Minibinder design against a DUF1318 domain-containing protein

The target was the DUF1318 domain-containing protein from Hellea balneolensis.

Target sequence: MVFGAVPLQYVVGKSAYAQTMTAKQIVDAAKAQGLVGETIAGYLAVVNGSASAEIQAAVNEINIRRKSVYTKMAREQGVQVAEAARVVGEKLIAKAKPGEKVMLENGVWTTKS

Starting binder sequence: NDDEIDPESGLTPAQRRRNARKIERLVFKRQVQTYRAAVAAGGNPAKIRALLIRKYKWSDALVDLMFEIMKGDKALMAALAKVPQ

All structures and outcomes described here were predicted by a model, and none was measured in an experiment.

Step 1 was Ala20Asn+Asp64Trp, and predicted binding became far worse than for the starting design. Binder Asp64, in helix 3, had formed a salt bridge with target Arg65, while Ala20 had only grazed target Val87. Tryptophan cannot supply that charge pairing, a possible cost, but the variant could not be placed reliably and its new contacts were unknown.

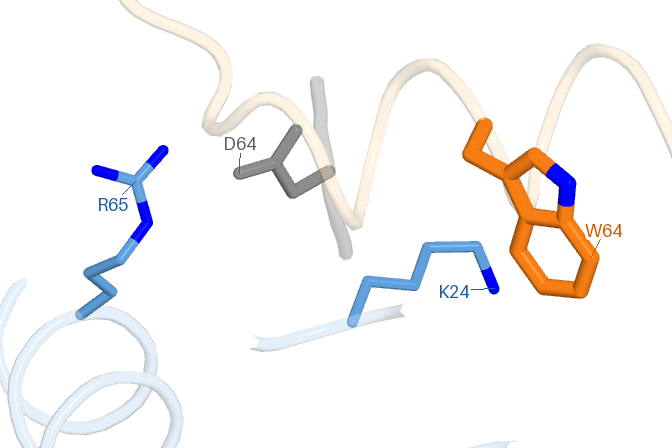
Asp64Trp overlaid on the earlier pose, with the old side chain gray, the new one orange, and target Lys24 and Arg65 blue. In every panel, a dashed line is a polar contact in that particular model; the text counts only contacts that most of the models share.

Step 2, Asp64Asn+Ile69Leu, was predicted to be strongly affinity-lowering. The replacements removed the charge facing target Arg65 and altered the branching of a side chain that had rested on target Leu92. No dependable pose emerged, so either seemingly mild change could have been responsible.

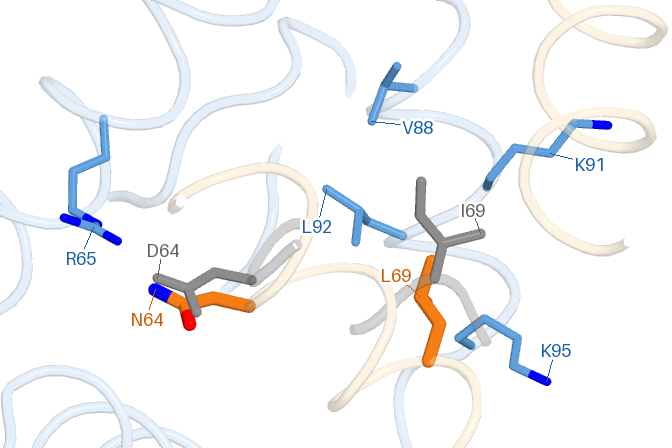
Asp64Asn+Ile69Leu overlaid on the earlier pose, with target Arg65, Lys91 and Leu92.

In step 3, the model suggested that Phe28Trp+Leu65Gln+Met70Gln left affinity far lower. Binder Phe28 had lain against target Lys91, and Leu65 against target Arg66, Val69, Tyr70, Val88 and Leu92, while Met70 had no stable partner. A larger ring and two polar substitutes may have disturbed the interface or the fold, but the complex was too uncertain to tell.

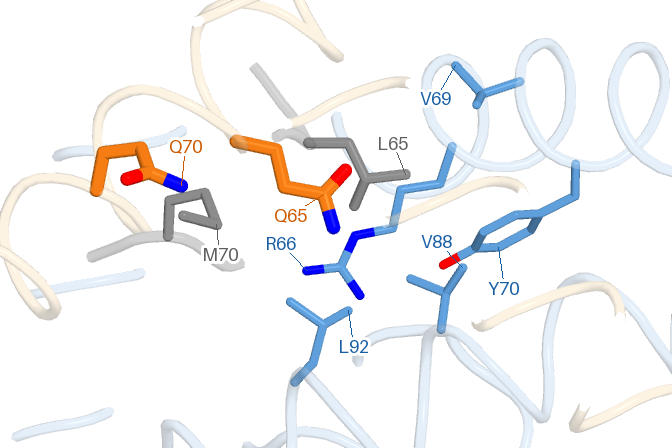
Leu65Gln+Met70Gln overlaid on the earlier pose, with target Val69, Tyr70, Val88 and Leu92.

With Ser9Glu+Leu11Phe+Leu26Val in step 4, computed binding fell sharply. The backbone hydrogen bond between binder residue 9 and target Gln80 gave way to a glancing contact. Phe11 settled against target Gln80 and Glu83, Val26 still met target Gln77, and packing grew elsewhere. The lost bond may have outweighed those gains, though its effect was not isolated.

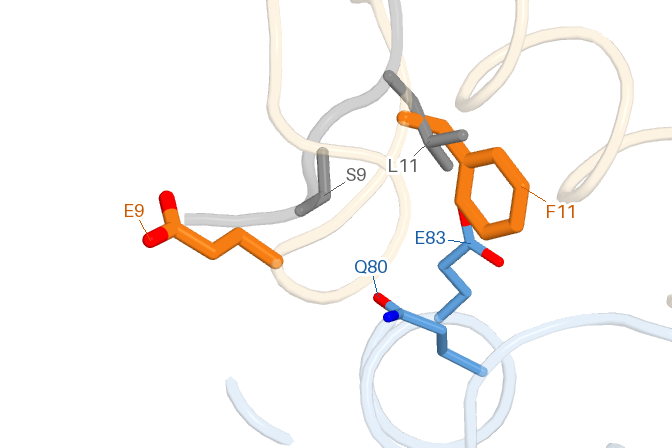
Ser9Glu+Leu11Phe beside target Gln80 and Glu83.

Step 5, Leu62Lys+Glu68Asp, was classed by the model as strongly affinity-lowering. Binder Leu62 had covered target Val69, and Glu68 had formed salt bridges with target Lys24 and Lys31. Lysine plausibly suited the nonpolar valine poorly, and the shorter aspartate may have fallen short of the lysines. There was no reliable pose in which to check either idea.

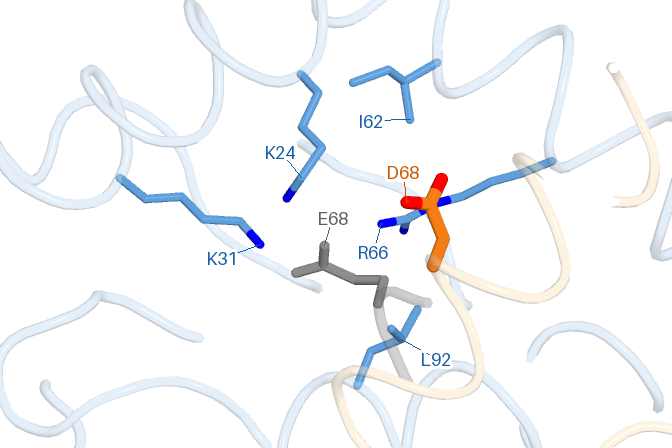
Glu68Asp overlaid on the earlier pose, with target Lys24, Lys31 and Leu92.

For step 6, the model indicated that Ala46Asp+Lys74Pro left affinity higher than before. Neither binder position, in helices 2 and 4 respectively, held a steady contact with the target before or after, so the contacts did not explain the gain. Proline can restrain the backbone at the start of a helix, making an indirect effect conceivable. This variant replaced the starting sequence as the working design.

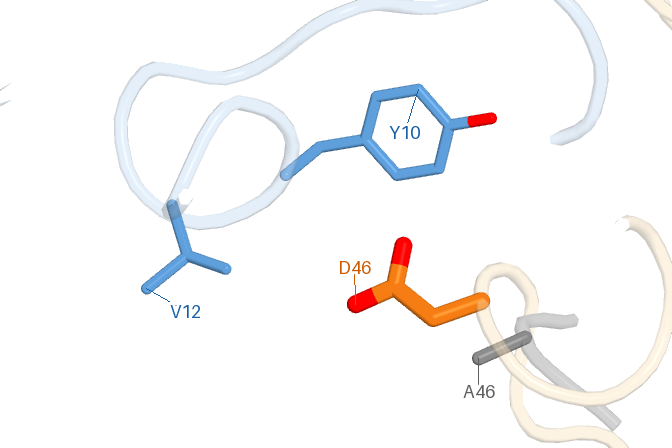
Ala46Asp shown with target Tyr10 and Val12.

Step 7 introduced Ile23Met+Leu76Lys, and expected binding became far worse. Binder Ile23, in helix 1, had nestled among target Met73, Gln77, Val79, Ala84 and Val87. Methionine kept the others but lost Val87, suggesting that a branched side chain fitted this largely hydrophobic patch better. Position 76 stayed off the interface, although a charge there could have unsettled the binder's fold.

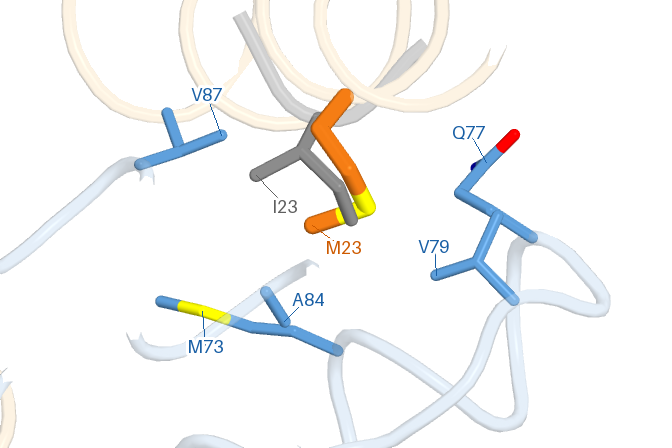
Ile23Met with target Met73, Gln77, Val79, Ala84 and Val87.

Step 8, Glu24Trp+Ala61Asp+Leu62Met, was predicted to be roughly affinity-preserving. Binder Glu24 had touched target Val87 and paired with Lys91, but also sat near the like-charged Glu90. Tryptophan only brushed Val87 and Lys91, perhaps giving up an attraction and a repulsion together. Asp61 and Met62 maintained the contacts with target Arg65 and Val69. The working design was unchanged.

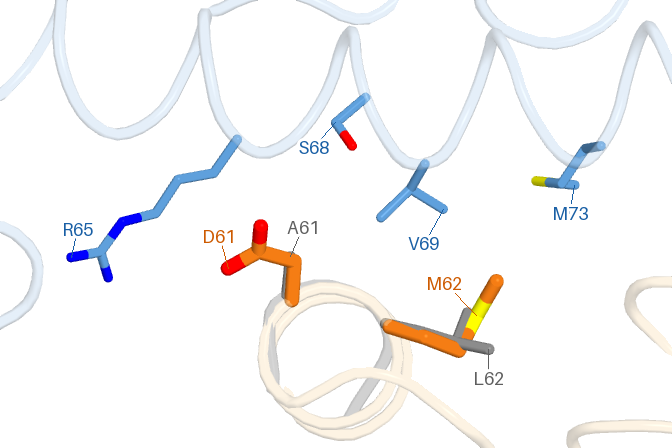
Ala61Asp+Leu62Met with target Arg65, Ser68, Val69 and Met73.

In step 9, the model suggested that Leu65Ile+Glu68Lys left affinity much lower. The binder adopted a different pose, with Ile65 now against target Val79, Ala84 and Val87. Lys68 hydrogen-bonded to the backbone of target Gln77, whereas glutamate had paired with target Lys24. Reversing the charge beside that lysine may have helped dislodge helix 3.

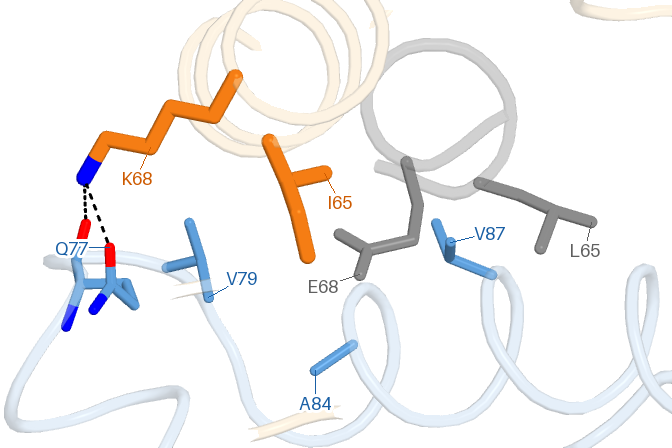
Leu65Ile+Glu68Lys with target Gln77, Val79, Ala84 and Val87, the old binder overlaid on the new pose.

With Ala20Leu+Ile48Leu+Met70Ser in step 10, predicted binding stayed about where it was. Binder Leu20 reached target Glu83 and Val87, where alanine had hardly met the surface, but the salt bridge from Glu24 to target Lys91 disappeared. These effects may have cancelled. Leu48 remained off the interface and Ser70 just grazed target Lys95. None of the replacements was kept.

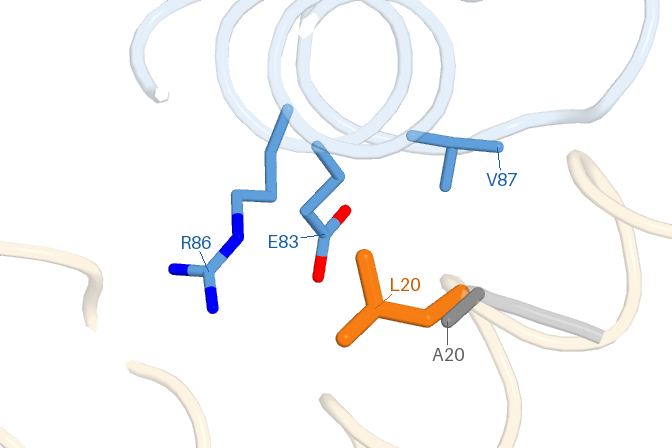
Ala20Leu beside target Glu83, Arg86 and Val87.

Step 11, Leu62Ile+Leu80Phe, was computed to be approximately affinity-preserving. Binder Ile62 covered target Val69 as leucine and methionine had, consistent with a site that accepted several nonpolar shapes. Position 80 made no lasting target contact in either form. Salt bridges to target Lys91 and Glu76 were lost without an evident net penalty, and the working design stood.

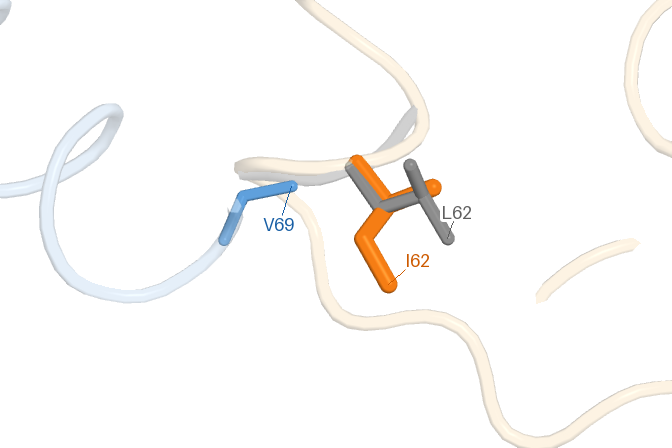
Leu62Ile against target Val69.

For step 12, the model indicated that Arg25Lys+Gln31Met+Ile48Glu raised affinity. Binder positions 25 and 48 stayed clear of steady target contact, while Met31 lightly touched target Lys91, which glutamine had not. Elsewhere, binder Asp73 gained a salt bridge with target Lys95. That pairing may have contributed, but no single replacement could be credited. All three were carried into the working design.

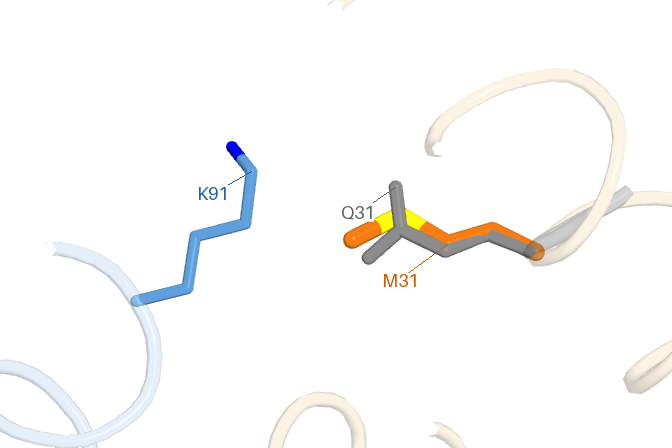
Gln31Met near target Lys91.

Step 13 was Ser9Glu+Asn19Tyr+Ile69Tyr, and modelled binding weakened greatly. The pose shifted, with binder residue 9 leaving target Gln80 for a salt bridge with Arg65. Residue 19 left target Val79 and Glu83 for Val88 and Lys91, and residue 69 lost its hold on target Lys91 and Leu92. The two tyrosines together may have been too bulky for the earlier arrangement.

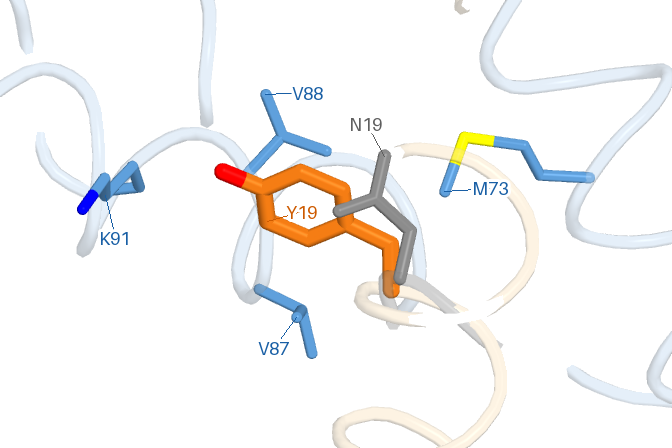
Asn19Tyr with target Met73, Val87, Val88 and Lys91, the old binder overlaid on the new pose.

Step 14, Ile53Glu+Asp73Gly, was predicted to be strongly affinity-lowering. Glycine removed the binder loop side chain that had paired with target Lys95. Ile53 had no regular target partner, but a charge there might have destabilized helix 2. The model found no trustworthy placement, leaving both explanations open.

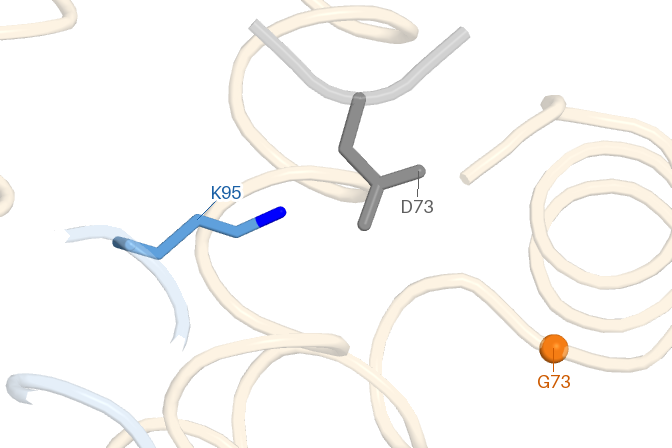
Asp73Gly overlaid on the earlier pose, with target Lys95.

In step 15, the model suggested that Asp60Gly+Leu65Glu left affinity about where it was. Binder position 60 skimmed target Arg65 before and after. Residue 65 exchanged target Arg66, Val69 and Leu92 for Tyr70 and Val88, so leucine was apparently not essential there. Binder Asp64 regained its salt bridge with target Arg65, perhaps offsetting contacts lost by Ile23 and Glu68. The variant was not adopted.

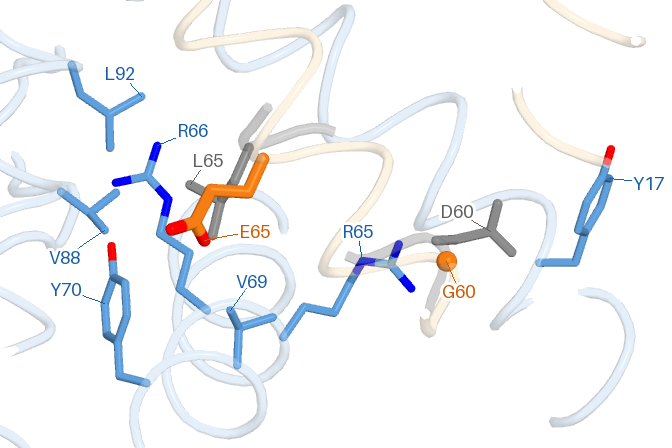
Asp60Gly+Leu65Glu with target Arg65, Arg66, Val69, Tyr70, Val88 and Leu92.

With Pro7Glu+Met31Gln+Lys71Arg in step 16, predicted binding dropped steeply. The pose shifted, binder residue 31 lost its light touch on target Lys91, and Arg71 did not keep lysine's contact with target Lys95. The salt bridge from Glu68 to target Lys31 also went. Position 7 had no steady partner either way, though removing proline may have loosened its loop.

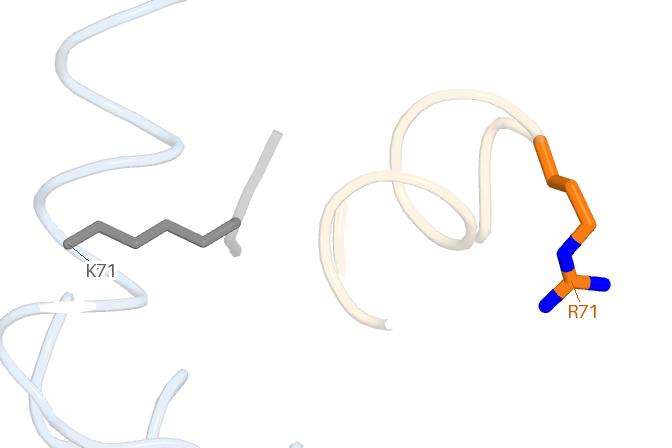
Lys71Arg with the old binder overlaid on the new pose and no target residue near enough to draw.

Step 17, Asn19Tyr+Lys22Ile, was classed by the model as strongly affinity-lowering. Binder Tyr19 still lay against target Val79 and Glu83, but lacked asparagine's hydrogen bond to Glu83. Ile22 pressed on target Gln77, which lysine had only brushed, and binder Arg16 gained a salt bridge with Glu83. These additions may have been poor substitutes for a small, well-placed hydrogen bond donor.

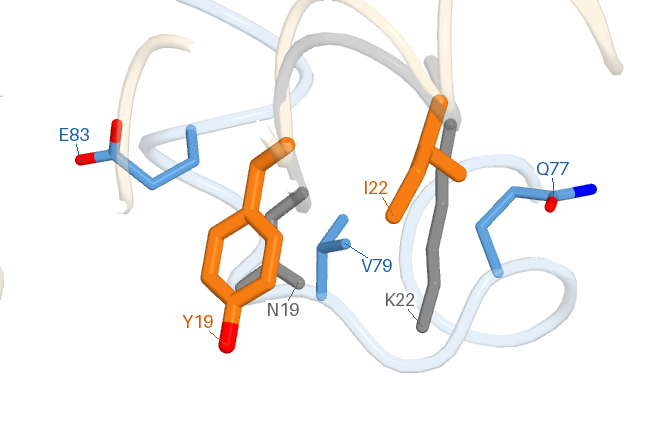
Asn19Tyr+Lys22Ile beside target Gln77, Val79 and Glu83.

For step 18, the model indicated that Ser9Val+Ala61Trp+Met70Glu left affinity far lower. Binder Ser9 had made the backbone hydrogen bond with target Gln80, Ala61 had sat against target Arg65, and Met70 had skimmed target Lys95. Tryptophan may have crowded the site or valine strained the loop, but no credible pose was available to distinguish the causes.

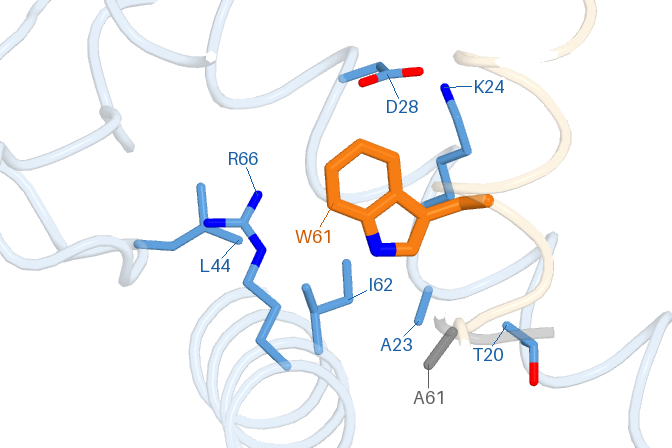
Ala61Trp overlaid on the earlier pose, with target Lys24, Asp28, Ile62 and Arg66.

The best design overall was the one from step 12, carrying Arg25Lys+Gln31Met+Ala46Asp+Ile48Glu+Lys74Pro. It was predicted to bind far better than the start, with a confidently modelled interface.

Final binder sequence: NDDEIDPESGLTPAQRRRNARKIEKLVFKRMVQTYRAAVAAGGNPDKERALLIRKYKWSDALVDLMFEIMKGDPALMAALAKVPQ

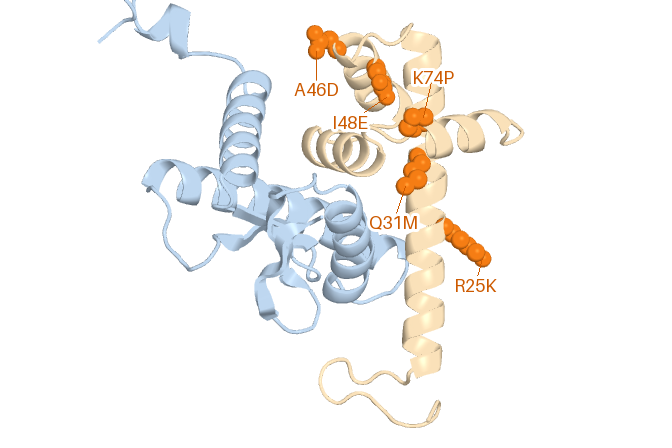
The final complex, with the target pale blue, the binder pale orange and side chains that differ from the start as orange spheres.

Taken together, the predictions favored preserving the contacts of binder helices 1 and 3, with gains coming from grouped replacements at or beyond the edge of the interface. Since every step combined replacements, the preferences at single positions remained inferences. On helix 1, they favored branched, hydrophobic Ile23 in the patch around target Met73, Val79 and Val87, and a small hydrogen bond donor, Asn19, at target Glu83. In the preceding loop, Ser9 maintained the backbone bond with target Gln80.

On helix 3, the predictions favored a modestly sized residue at 61, a nonpolar one at 62 against target Val69, and Ile69 against target Lys91 and Leu92. Acidic side chains suited the target's basic residues, with Glu68 reaching Lys24 and Lys31 and the loop residue Asp73 reaching Lys95. Asp64 also appeared worth keeping, although its salt bridge came and went. Leu65 packed broadly, yet glutamate was tolerated there in one combination.

The predictions disfavored combinations that put large aromatic residues at binder positions 19, 61, 64 or 69, shortened or reversed the charged side chain at 68, or removed the acid at 64 or 73. Added packing was no guarantee of better predicted binding, particularly when a hydrogen bond was lost along the way.